How does a small helical protein hold on to a surface that is partly oily and partly charged? The target, an archaeal MPN domain-containing protein, offers a site where glutamates and arginines on strands and helices lie beside loops rich in leucine, isoleucine and proline. Covering nonpolar side chains is generally favorable, whereas stripping water from a charge carries a cost unless a suitable partner takes its place.

Target sequence: MSRRKVWGIEREVLEMINQASRRTHPLEFVAAMRAEEGVIYELVLLPGSISSEGSATFPSFNLPIDLSIVGSVHSHPGPSNEPSEADLHLFSSYGSTHIITCVPYDMSSWRCYDRQGRPVELQVV

Starting design, an 88-residue minibinder: SAANALRAFQGMLRALWKGSPKGAVRFLEAMDSAALTADQRRLRDEAIRLTREYDRDRDSLSPNERELRERRIRRVFHKLLILLMPQN

Co-folded model of the target and the binder:
């Protein structure tokens, strides 16, 4: 089985990301993402997805071997969905597809990035 | 309290990551029913039921059947999490 390049995301997943991010604010929400046939269809909840500290940490070294997991998502507590230096480090070392959402956590608040931190367009399905 | 239920939810996730569905059920059962709304209780109870049934059945299921059961369970976990998180 080979993984198809991610080209799309289900609206329900984006709604979940934004709902969880709004309810976690001002703490960061973090999760992994599953894709099937190039479409992100589900979040993978992590033990640390609801951080009790100032920022969430993505535990890339603890994730199970799961070929359907394509990357990460996290929220920023401010109005920018631009990746930080730490975000770029994570993107380069884990997964192919990464989403950042930001205040006000709506359908115009998110951006997708590749492993190099370059913006990627996803079709909402 | 809502904070206690969310901590139990986090414990449930840790148990699943360690491969312990029985542990996950124990965390869900530990949520104080008097502190939950009716909707939260309904989803918590559904999560318990589906997880127990899957734990009982999983060795007899094909890989595709396991994935369908797990996907259904995870959807219930996601709905429960949203209801447990504090409103802003």
């Amino acid at each position: 089985m080979s993984r198809r390049k991610v080209w799309g995301i289900e609206r329900e997943v984006l709604e979940m990301i934004n709902q969880a991010s709004r309810r976690t604010h001002p703490l960061e929400f973090v999760a992994a993402m599953r894709a099937e046939e190039g479409v992100i269809y589900e979040l993978v909840l992590l033990p640390g997805s609801i951080s009790s500290e100032g920022s969430a940490t993505f535990p890339s070294f603890n994730l199970p071997i799961d070929l359907s997991i394509v990357g990460s998502v996290h929220s920023h507590p401010g109005p920018s969905n631009e990746p930080s230096e730490a975000d770029l480090h994570l993107f380069s070392s884990y997964g192919s597809t990464h989403i950042i959402t930001c205040v006000p956590y709506d359908m115009s608040s998110w951006r997708c990035y590749d492993r190099q931190g370059r913006p990627v367009e996803l079709q909402v399905v | 309290s809502a904070a206690n239920a969310l901590r139990a939810f986090q414990g449930m996730l840790r148990a699943l990551w360690k491969g312990s569905p029985k542990g996950a059920v124990r965390f869900l059962e530990a949520m104080d029913s008097a502190a939950l709304t009716a909707d939260q209780r309904r989803l918590r109870d559904e999560a318990i039921r589906l997880t127990r049934e899957y734990d009982r059945d999983r060795d007899s299921l094909s890989p595709n059947e396991r994935e369908l059961r797990e996907r259904r369970i995870r959807r219930v976990f996601h709905k429960l999490l949203i209801l447990l998180m504090p409103q802003n």

The structures and changes in binding described here all come from computation, and none has been measured. Each round makes one or more mutations in the working design, meaning the best binder so far, and is judged against it.

Round 1. Arg74, on binder helix 4, lies against target Glu42 and forms a salt bridge with it, but also sits near the like charge of target Arg34. What does R74Q do?

Prediction: The variant ranks far worse, and the starting design stays. No reliable bound arrangement emerges. Glutamine removes any repulsion from target Arg34, but losing the salt bridge probably costs much more.

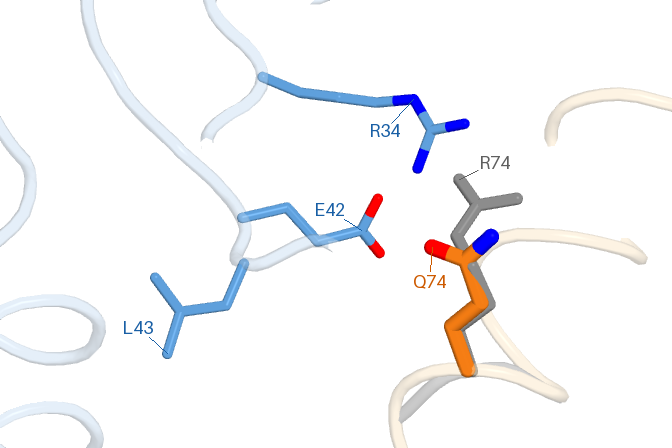
R74Q overlaid on the earlier pose near target Arg34, Glu42 and Leu43, with the old side chain gray, the new one orange and target residues blue. Here and below, any dashes link polar atoms that lie close in one sampled model; the text follows the consensus of the predictions, so the two can differ.

Round 2. Arg14, on binder helix 1, rests against target Pro47, while binder Arg74 pairs with target Glu42. How does R14Q+R74F fare?

Prediction: It underperforms badly in silico and is dropped. The binder cannot be placed with confidence. Phenylalanine's inability to form a salt bridge is a plausible cause, though this round cannot separate the two mutations.

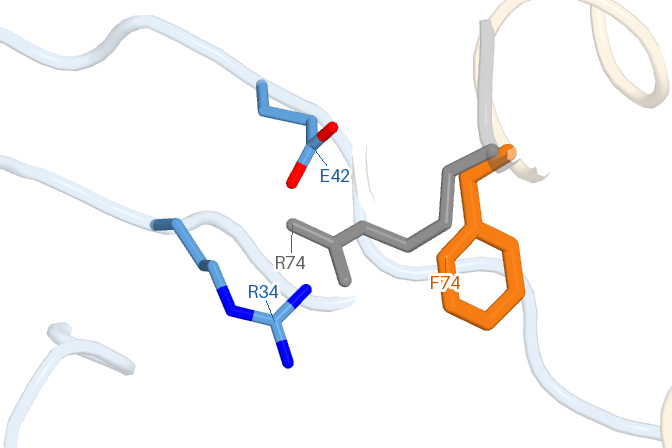
R74F overlaid on the earlier pose, with target Arg34 and Glu42.

Round 3. Ile82, on binder helix 4, nestles among target Met16, Gln19, Ala20 and Arg23, and its backbone hydrogen-bonds to that arginine. What follows from I82S?

Prediction: Binding is predicted to be much weaker, so isoleucine stays. There is no dependable complex to inspect, but small, polar serine would likely leave this patch of target helix uncovered.

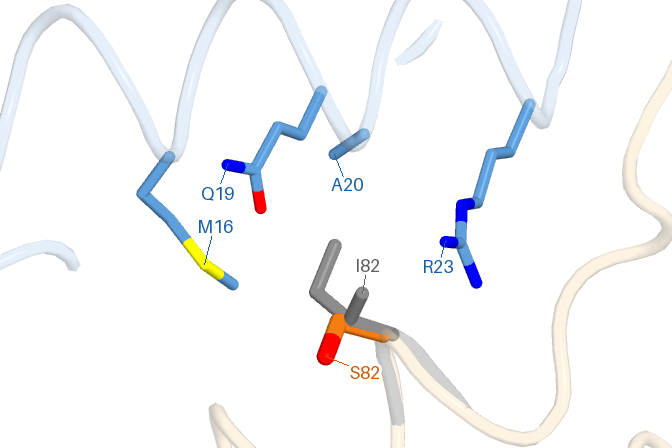
I82S superimposed on the earlier pose, with target Met16, Gln19, Ala20 and Arg23.

Round 4. Binder Arg74 reaches target Glu42 from within helix 4. What is the effect of R74P?

Prediction: The mutation is predicted to be very harmful and is discarded. The binder finds no well-defined position. Proline removes the charge and, lacking a backbone amide hydrogen, may also distort the helix.

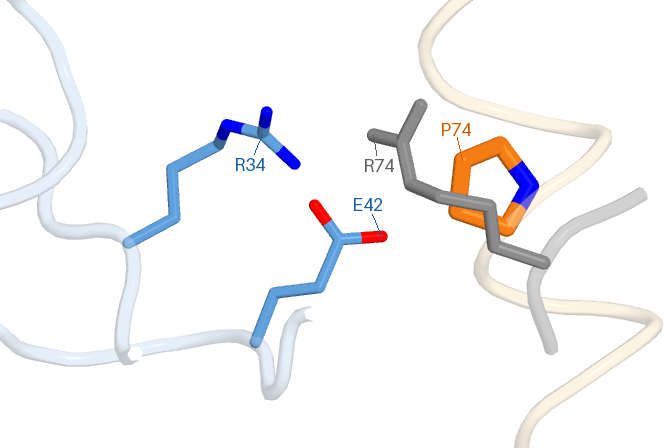
R74P beside target Arg34 and Glu42.

Round 5. Binder Arg14 touches target Pro47, and Met85, in the loop after binder helix 4, lies against target Ala20 and Arg23. How does R14L+M85F compare?

Prediction: It ranks far worse, and neither mutation is kept. How it would dock is uncertain. A rigid ring may fit poorly where flexible methionine sits, but either mutation could be responsible.

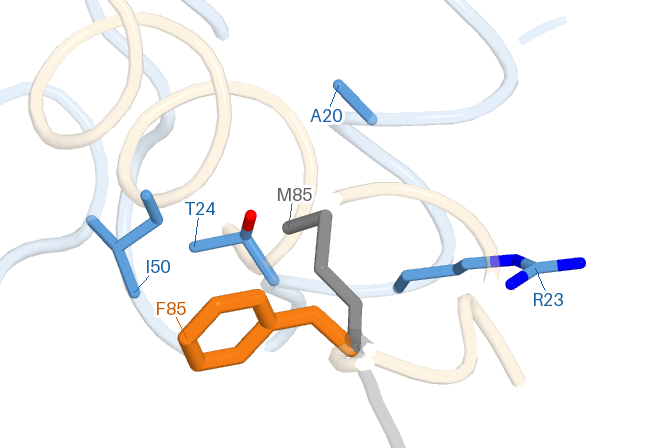
M85F overlaid on the earlier pose, with target Ala20, Arg23, Thr24 and Ile50.

Round 6. Asn64, on binder helix 4, has no consistent contact with the target. What happens with N64R?

Prediction: The variant is predicted to bind far more tightly and becomes the working design. Binder Arg64 forms a salt bridge with target Glu36, probably because it has both the reach and the charge that asparagine lacks. Other contacts shift too. Binder Arg75 gains a salt bridge with target Glu10 and contact with Glu12, and binder Leu13 meets target Leu46. Binder Phe9, Arg14 and His78 lose their packing against target Leu45, Pro47 and Leu43, respectively.

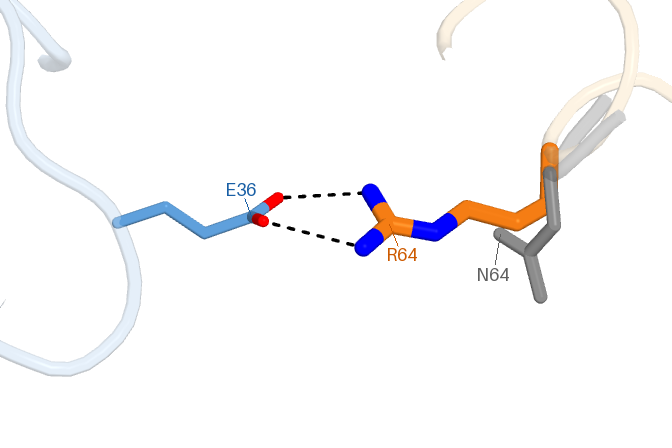
N64R and target Glu36, with the old binder overlaid on the new pose.

Round 7. Binder Arg64 now pairs with target Glu36. What does R64K do?

Prediction: It underperforms by a wide margin in silico, so arginine remains. Lysine makes no lasting target contact, and binder Asn88 loses touch with target Pro26. Positive charge alone seems insufficient here. Arginine's longer reach and broad, hydrogen-bonding guanidinium group may be what secures the glutamate.

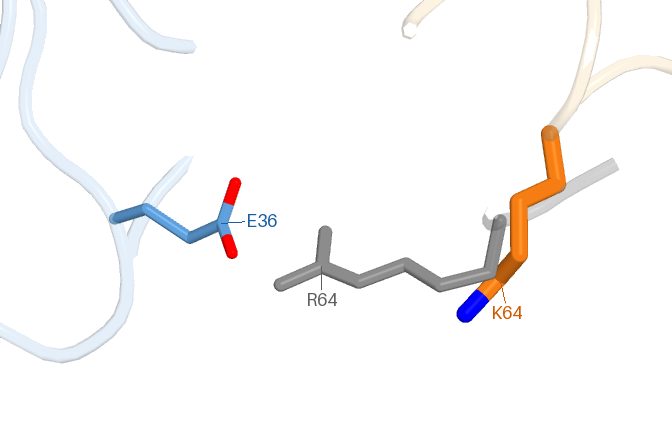
R64K beside target Glu36.

Round 8. Arg71, on binder helix 4, also forms a salt bridge with target Glu36, and it leans on target Tyr41. How does R71I fare?

Prediction: The mutation is predicted to be strongly harmful and is set aside. No trustworthy binding geometry results. Isoleucine could in principle pack against a tyrosine, but it is short and uncharged, so the lost ion pair is a likely cause.

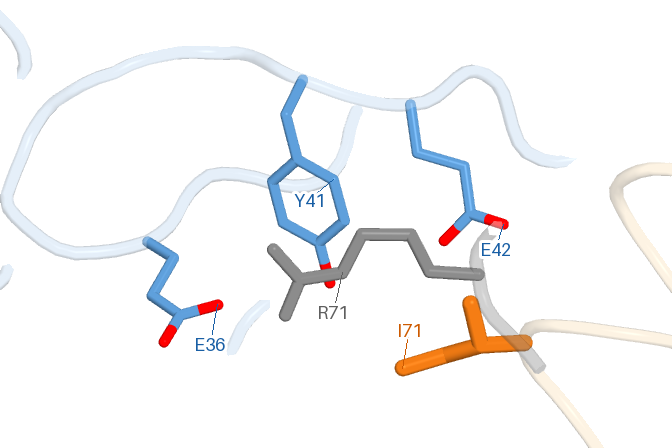
R71I with target Glu36, Tyr41 and Glu42.

Round 9. Leu83, on binder helix 4, hydrogen-bonds to target Arg23 through its backbone. What is the effect of L83S?

Prediction: The variant ranks worse, and leucine is retained. Serine preserves the backbone bond, while binder Asn88 loses its contact with target Pro26. Leucine may help position the binder's tail, but its own target contact does not explain the decline.

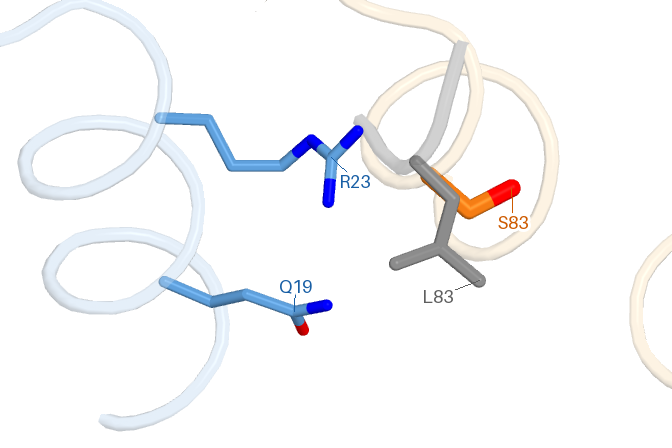
L83S near target Gln19 and Arg23.

Round 10. Binder Arg64 still holds its salt bridge to target Glu36. What follows from R64M?

Prediction: This binder is predicted to bind far more weakly and is not adopted. Methionine finds no steady partner. Binder Arg75 loses its bridge to target Glu10 and its packing against Glu12, and binder Leu13 leaves target Leu46. Binder Phe9 and His78 regain their earlier packing, and binder Arg71 hydrogen-bonds to target Tyr41. Much of round 6 is thus reversed, suggesting that a long side chain without charge cannot sustain that arrangement.

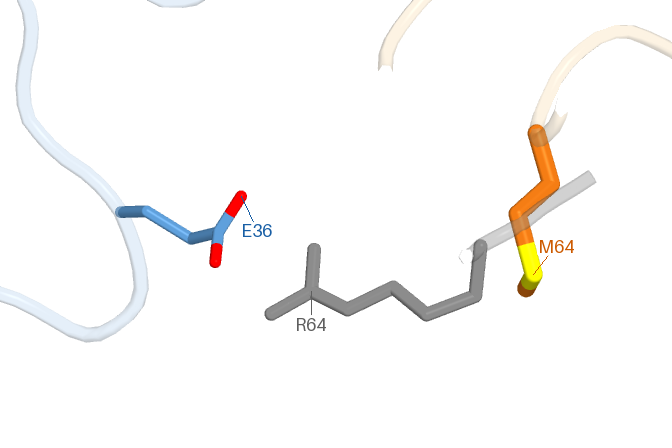
R64M beside target Glu36.

Round 11. Binder Arg74 remains paired with target Glu42 and close to target Arg34. How does R74F fare on its own?

Prediction: It ranks far worse, leaving the working design unchanged. The complex is too uncertain to read contacts from. Glutamine, proline and phenylalanine differ widely in shape yet all do poorly here, which points to the missing salt bridge as their shared problem.

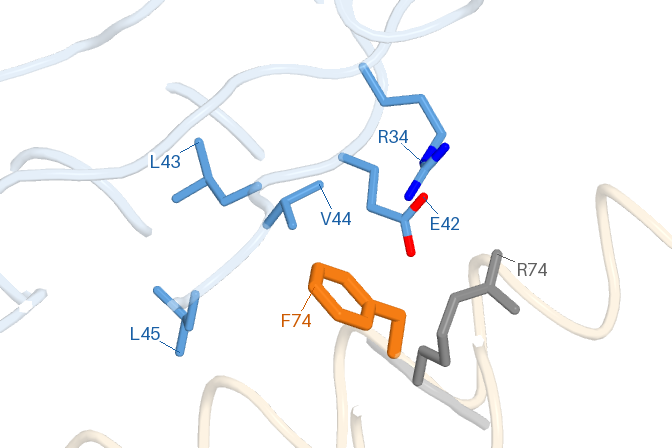
R74F with target Arg34, Glu42, Leu43, Val44 and Leu45.

Round 12. The backbone of binder Leu83 bonds to target Arg23, and Asn88, at the tip of the binder's tail, touches target Pro26 and Leu27. What does L83F+N88E do?

Prediction: The pair is predicted to be very harmful and is dropped. Binder Phe83 keeps the backbone bond, but Glu88 only grazes target Arg23 and His25, and binder Leu13 loses target Leu46. A displaced tail may contribute, although neither mutation can be blamed individually.

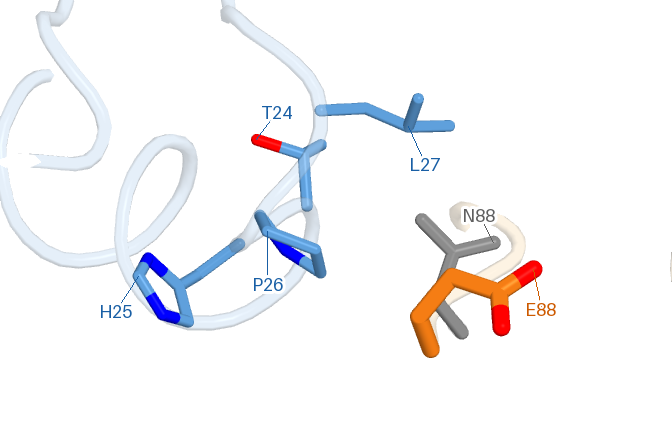
N88E near target Thr24, His25, Pro26 and Leu27.

Round 13. Trp17, on binder helix 1, covers target Leu46, Pro47, Leu63 and Pro64. What happens with W17Q?

Prediction: The mutation is predicted to be harmless but brings no clear gain, so the working design stands. Glutamine makes no persistent contact, and binder Leu13 loses target Leu45 and Leu46. Meanwhile binder Leu6 picks up target Pro47 and Ile50, and binder Arg75 meets target Met16. These gains may offset the losses, so even a large, well-connected side chain can be dispensable.

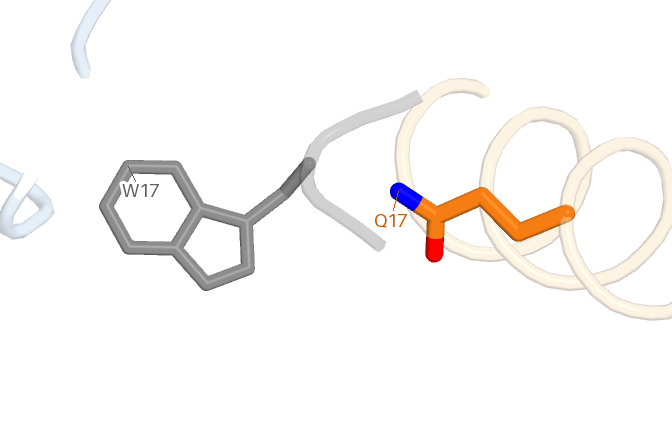
W17Q, with the old binder overlaid on the new pose and no target residue near enough to draw.

Round 14. Arg75, on binder helix 4, forms salt bridges with target Glu10 and Glu12 and hydrogen-bonds to the backbone of target Tyr41. How does R75N compare?

Prediction: It underperforms severely in silico, and arginine stays. No convincing placement on the target is found. Asparagine can form hydrogen bonds, but it is neutral and probably too short to span these partners.

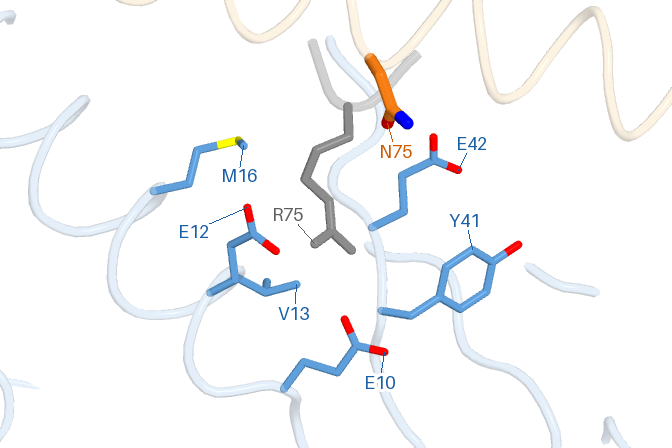
R75N with target residues including Glu10, Glu12 and Tyr41.

Round 15. Gln87, in the binder's terminal loop, rests against target Arg23. What is the effect of Q87A?

Prediction: The variant ranks about the same and is not carried forward. Alanine only brushes target Arg23, which suggests that glutamine's contact contributes little.

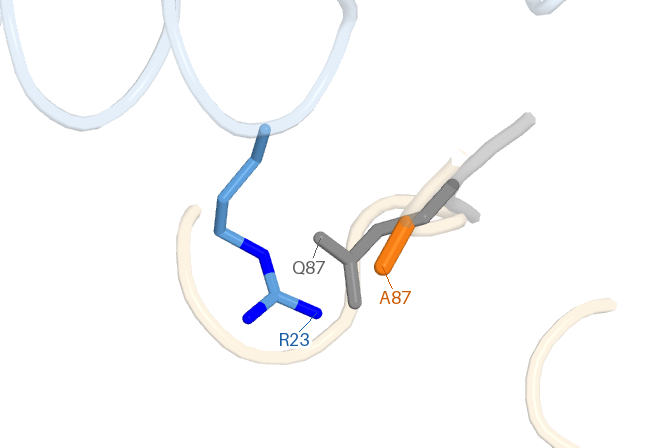
Q87A beside target Arg23.

Round 16. In the working design, the loop residue Met85 contacts target Ala20, Phe29 and Ile50. What does M85F do alone?

Prediction: Binding is predicted to be much weaker, so methionine is kept. The binder has no reliable docked position. Both residues are hydrophobic, so shape probably decides: methionine can bend into a space that a bulky ring cannot. This mutation could also account for round 5, though that does not clear R14L.

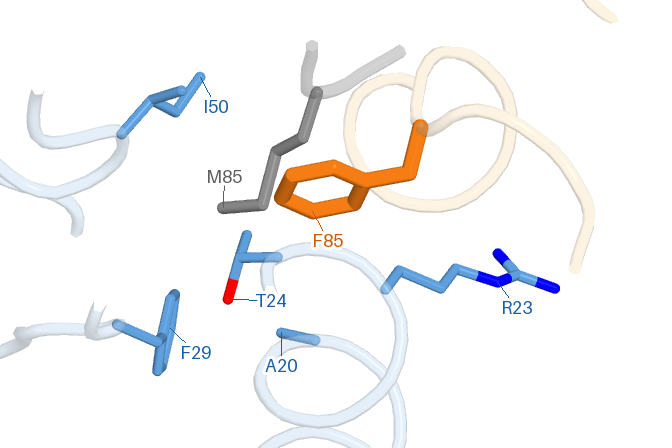
M85F among target Ala20, Arg23, Thr24, Phe29 and Ile50.

Round 17. His78, on binder helix 4, lies against target Glu42 and Leu45 and hydrogen-bonds to the backbone of target Leu43. How does H78T fare?

Prediction: The mutation is predicted to be helpful and joins the working design. Threonine keeps only the contact with target Leu45, while binder Asn88 gains one with target His25. The contacts alone do not explain the improvement. Perhaps a smaller side chain lets the helix settle more comfortably.

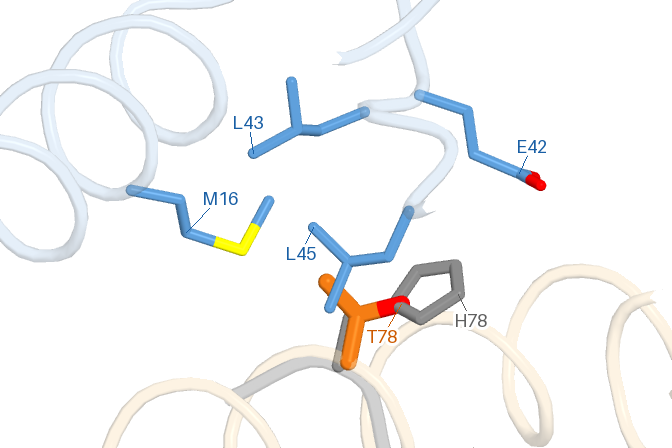
H78T with target Met16, Glu42, Leu43 and Leu45.

Round 18. On binder helix 1, Leu6 touches target Ile50, and Trp17 covers target Leu46, Pro47, Leu63 and Pro64. What follows from L6R+W17L?

Prediction: The variant outperforms the working design in silico and replaces it. Binder Arg6 has no regular target partner, and Leu17 retains contact with target Pro47 and Pro64. Leucine may be an adequate cover for these prolines, and extra positive charge may suit the site's glutamates at a distance. The contacts offer no clear explanation, and neither mutation can take sole credit.

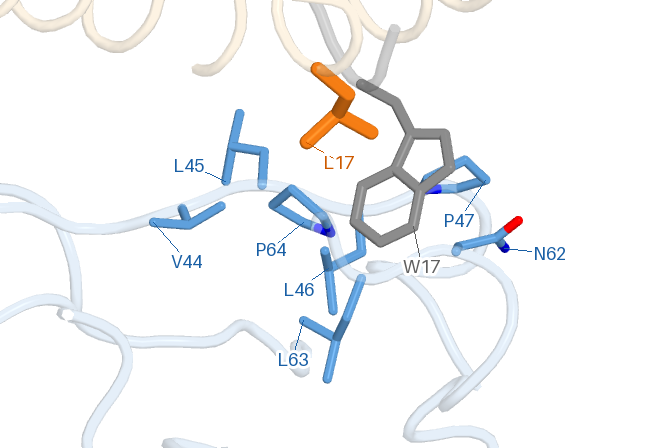
W17L near target residues including Leu46, Pro47, Leu63 and Pro64.

The best design overall carries L6R+W17L+N64R+H78T. It ranks far better than the start, and its interface is predicted with confidence.

Final sequence: SAANARRAFQGMLRALLKGSPKGAVRFLEAMDSAALTADQRRLRDEAIRLTREYDRDRDSLSPRERELRERRIRRVFTKLLILLMPQN

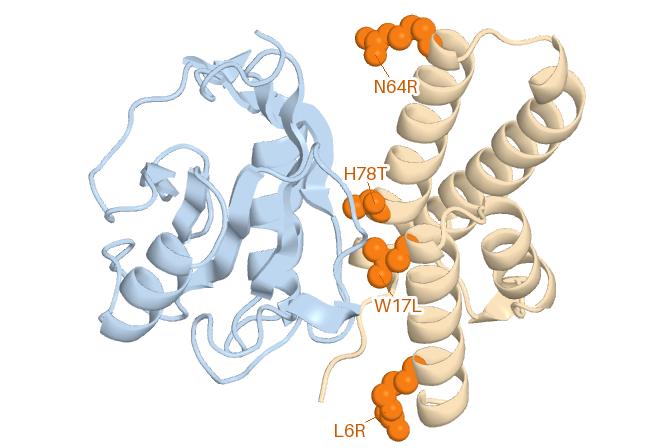
The whole final complex, with the target pale blue, the binder pale orange and side chains that differ from the start as orange spheres.

What, then, does this target want from a binder? The predictions favor a row of arginines along binder helix 4 facing the target's glutamates. Binder Arg64 and Arg71 pair with target Glu36, binder Arg74 with target Glu42, and binder Arg75 with target Glu10 and Glu12. Every replacement tried for these arginines ranks far worse, even lysine at position 64. Binder Lys79 also pairs with target Glu12, although no round tests it.

Beside the charges, the predictions favor nonpolar side chains of fitting size: binder Ile82 against target Met16 and Ala20, and flexible binder Met85 against target Ala20, Phe29 and Leu45. Binder Leu13, Thr78 and Leu81 also gather around target Leu45, with compact threonine preferred to histidine at 78. Binder positions 6, 17 and 87 appear more forgiving. The changes to avoid, by these predictions, are neutralizing or shortening the interface arginines of helix 4, placing serine at 82 or 83, and putting a rigid aromatic ring at 85.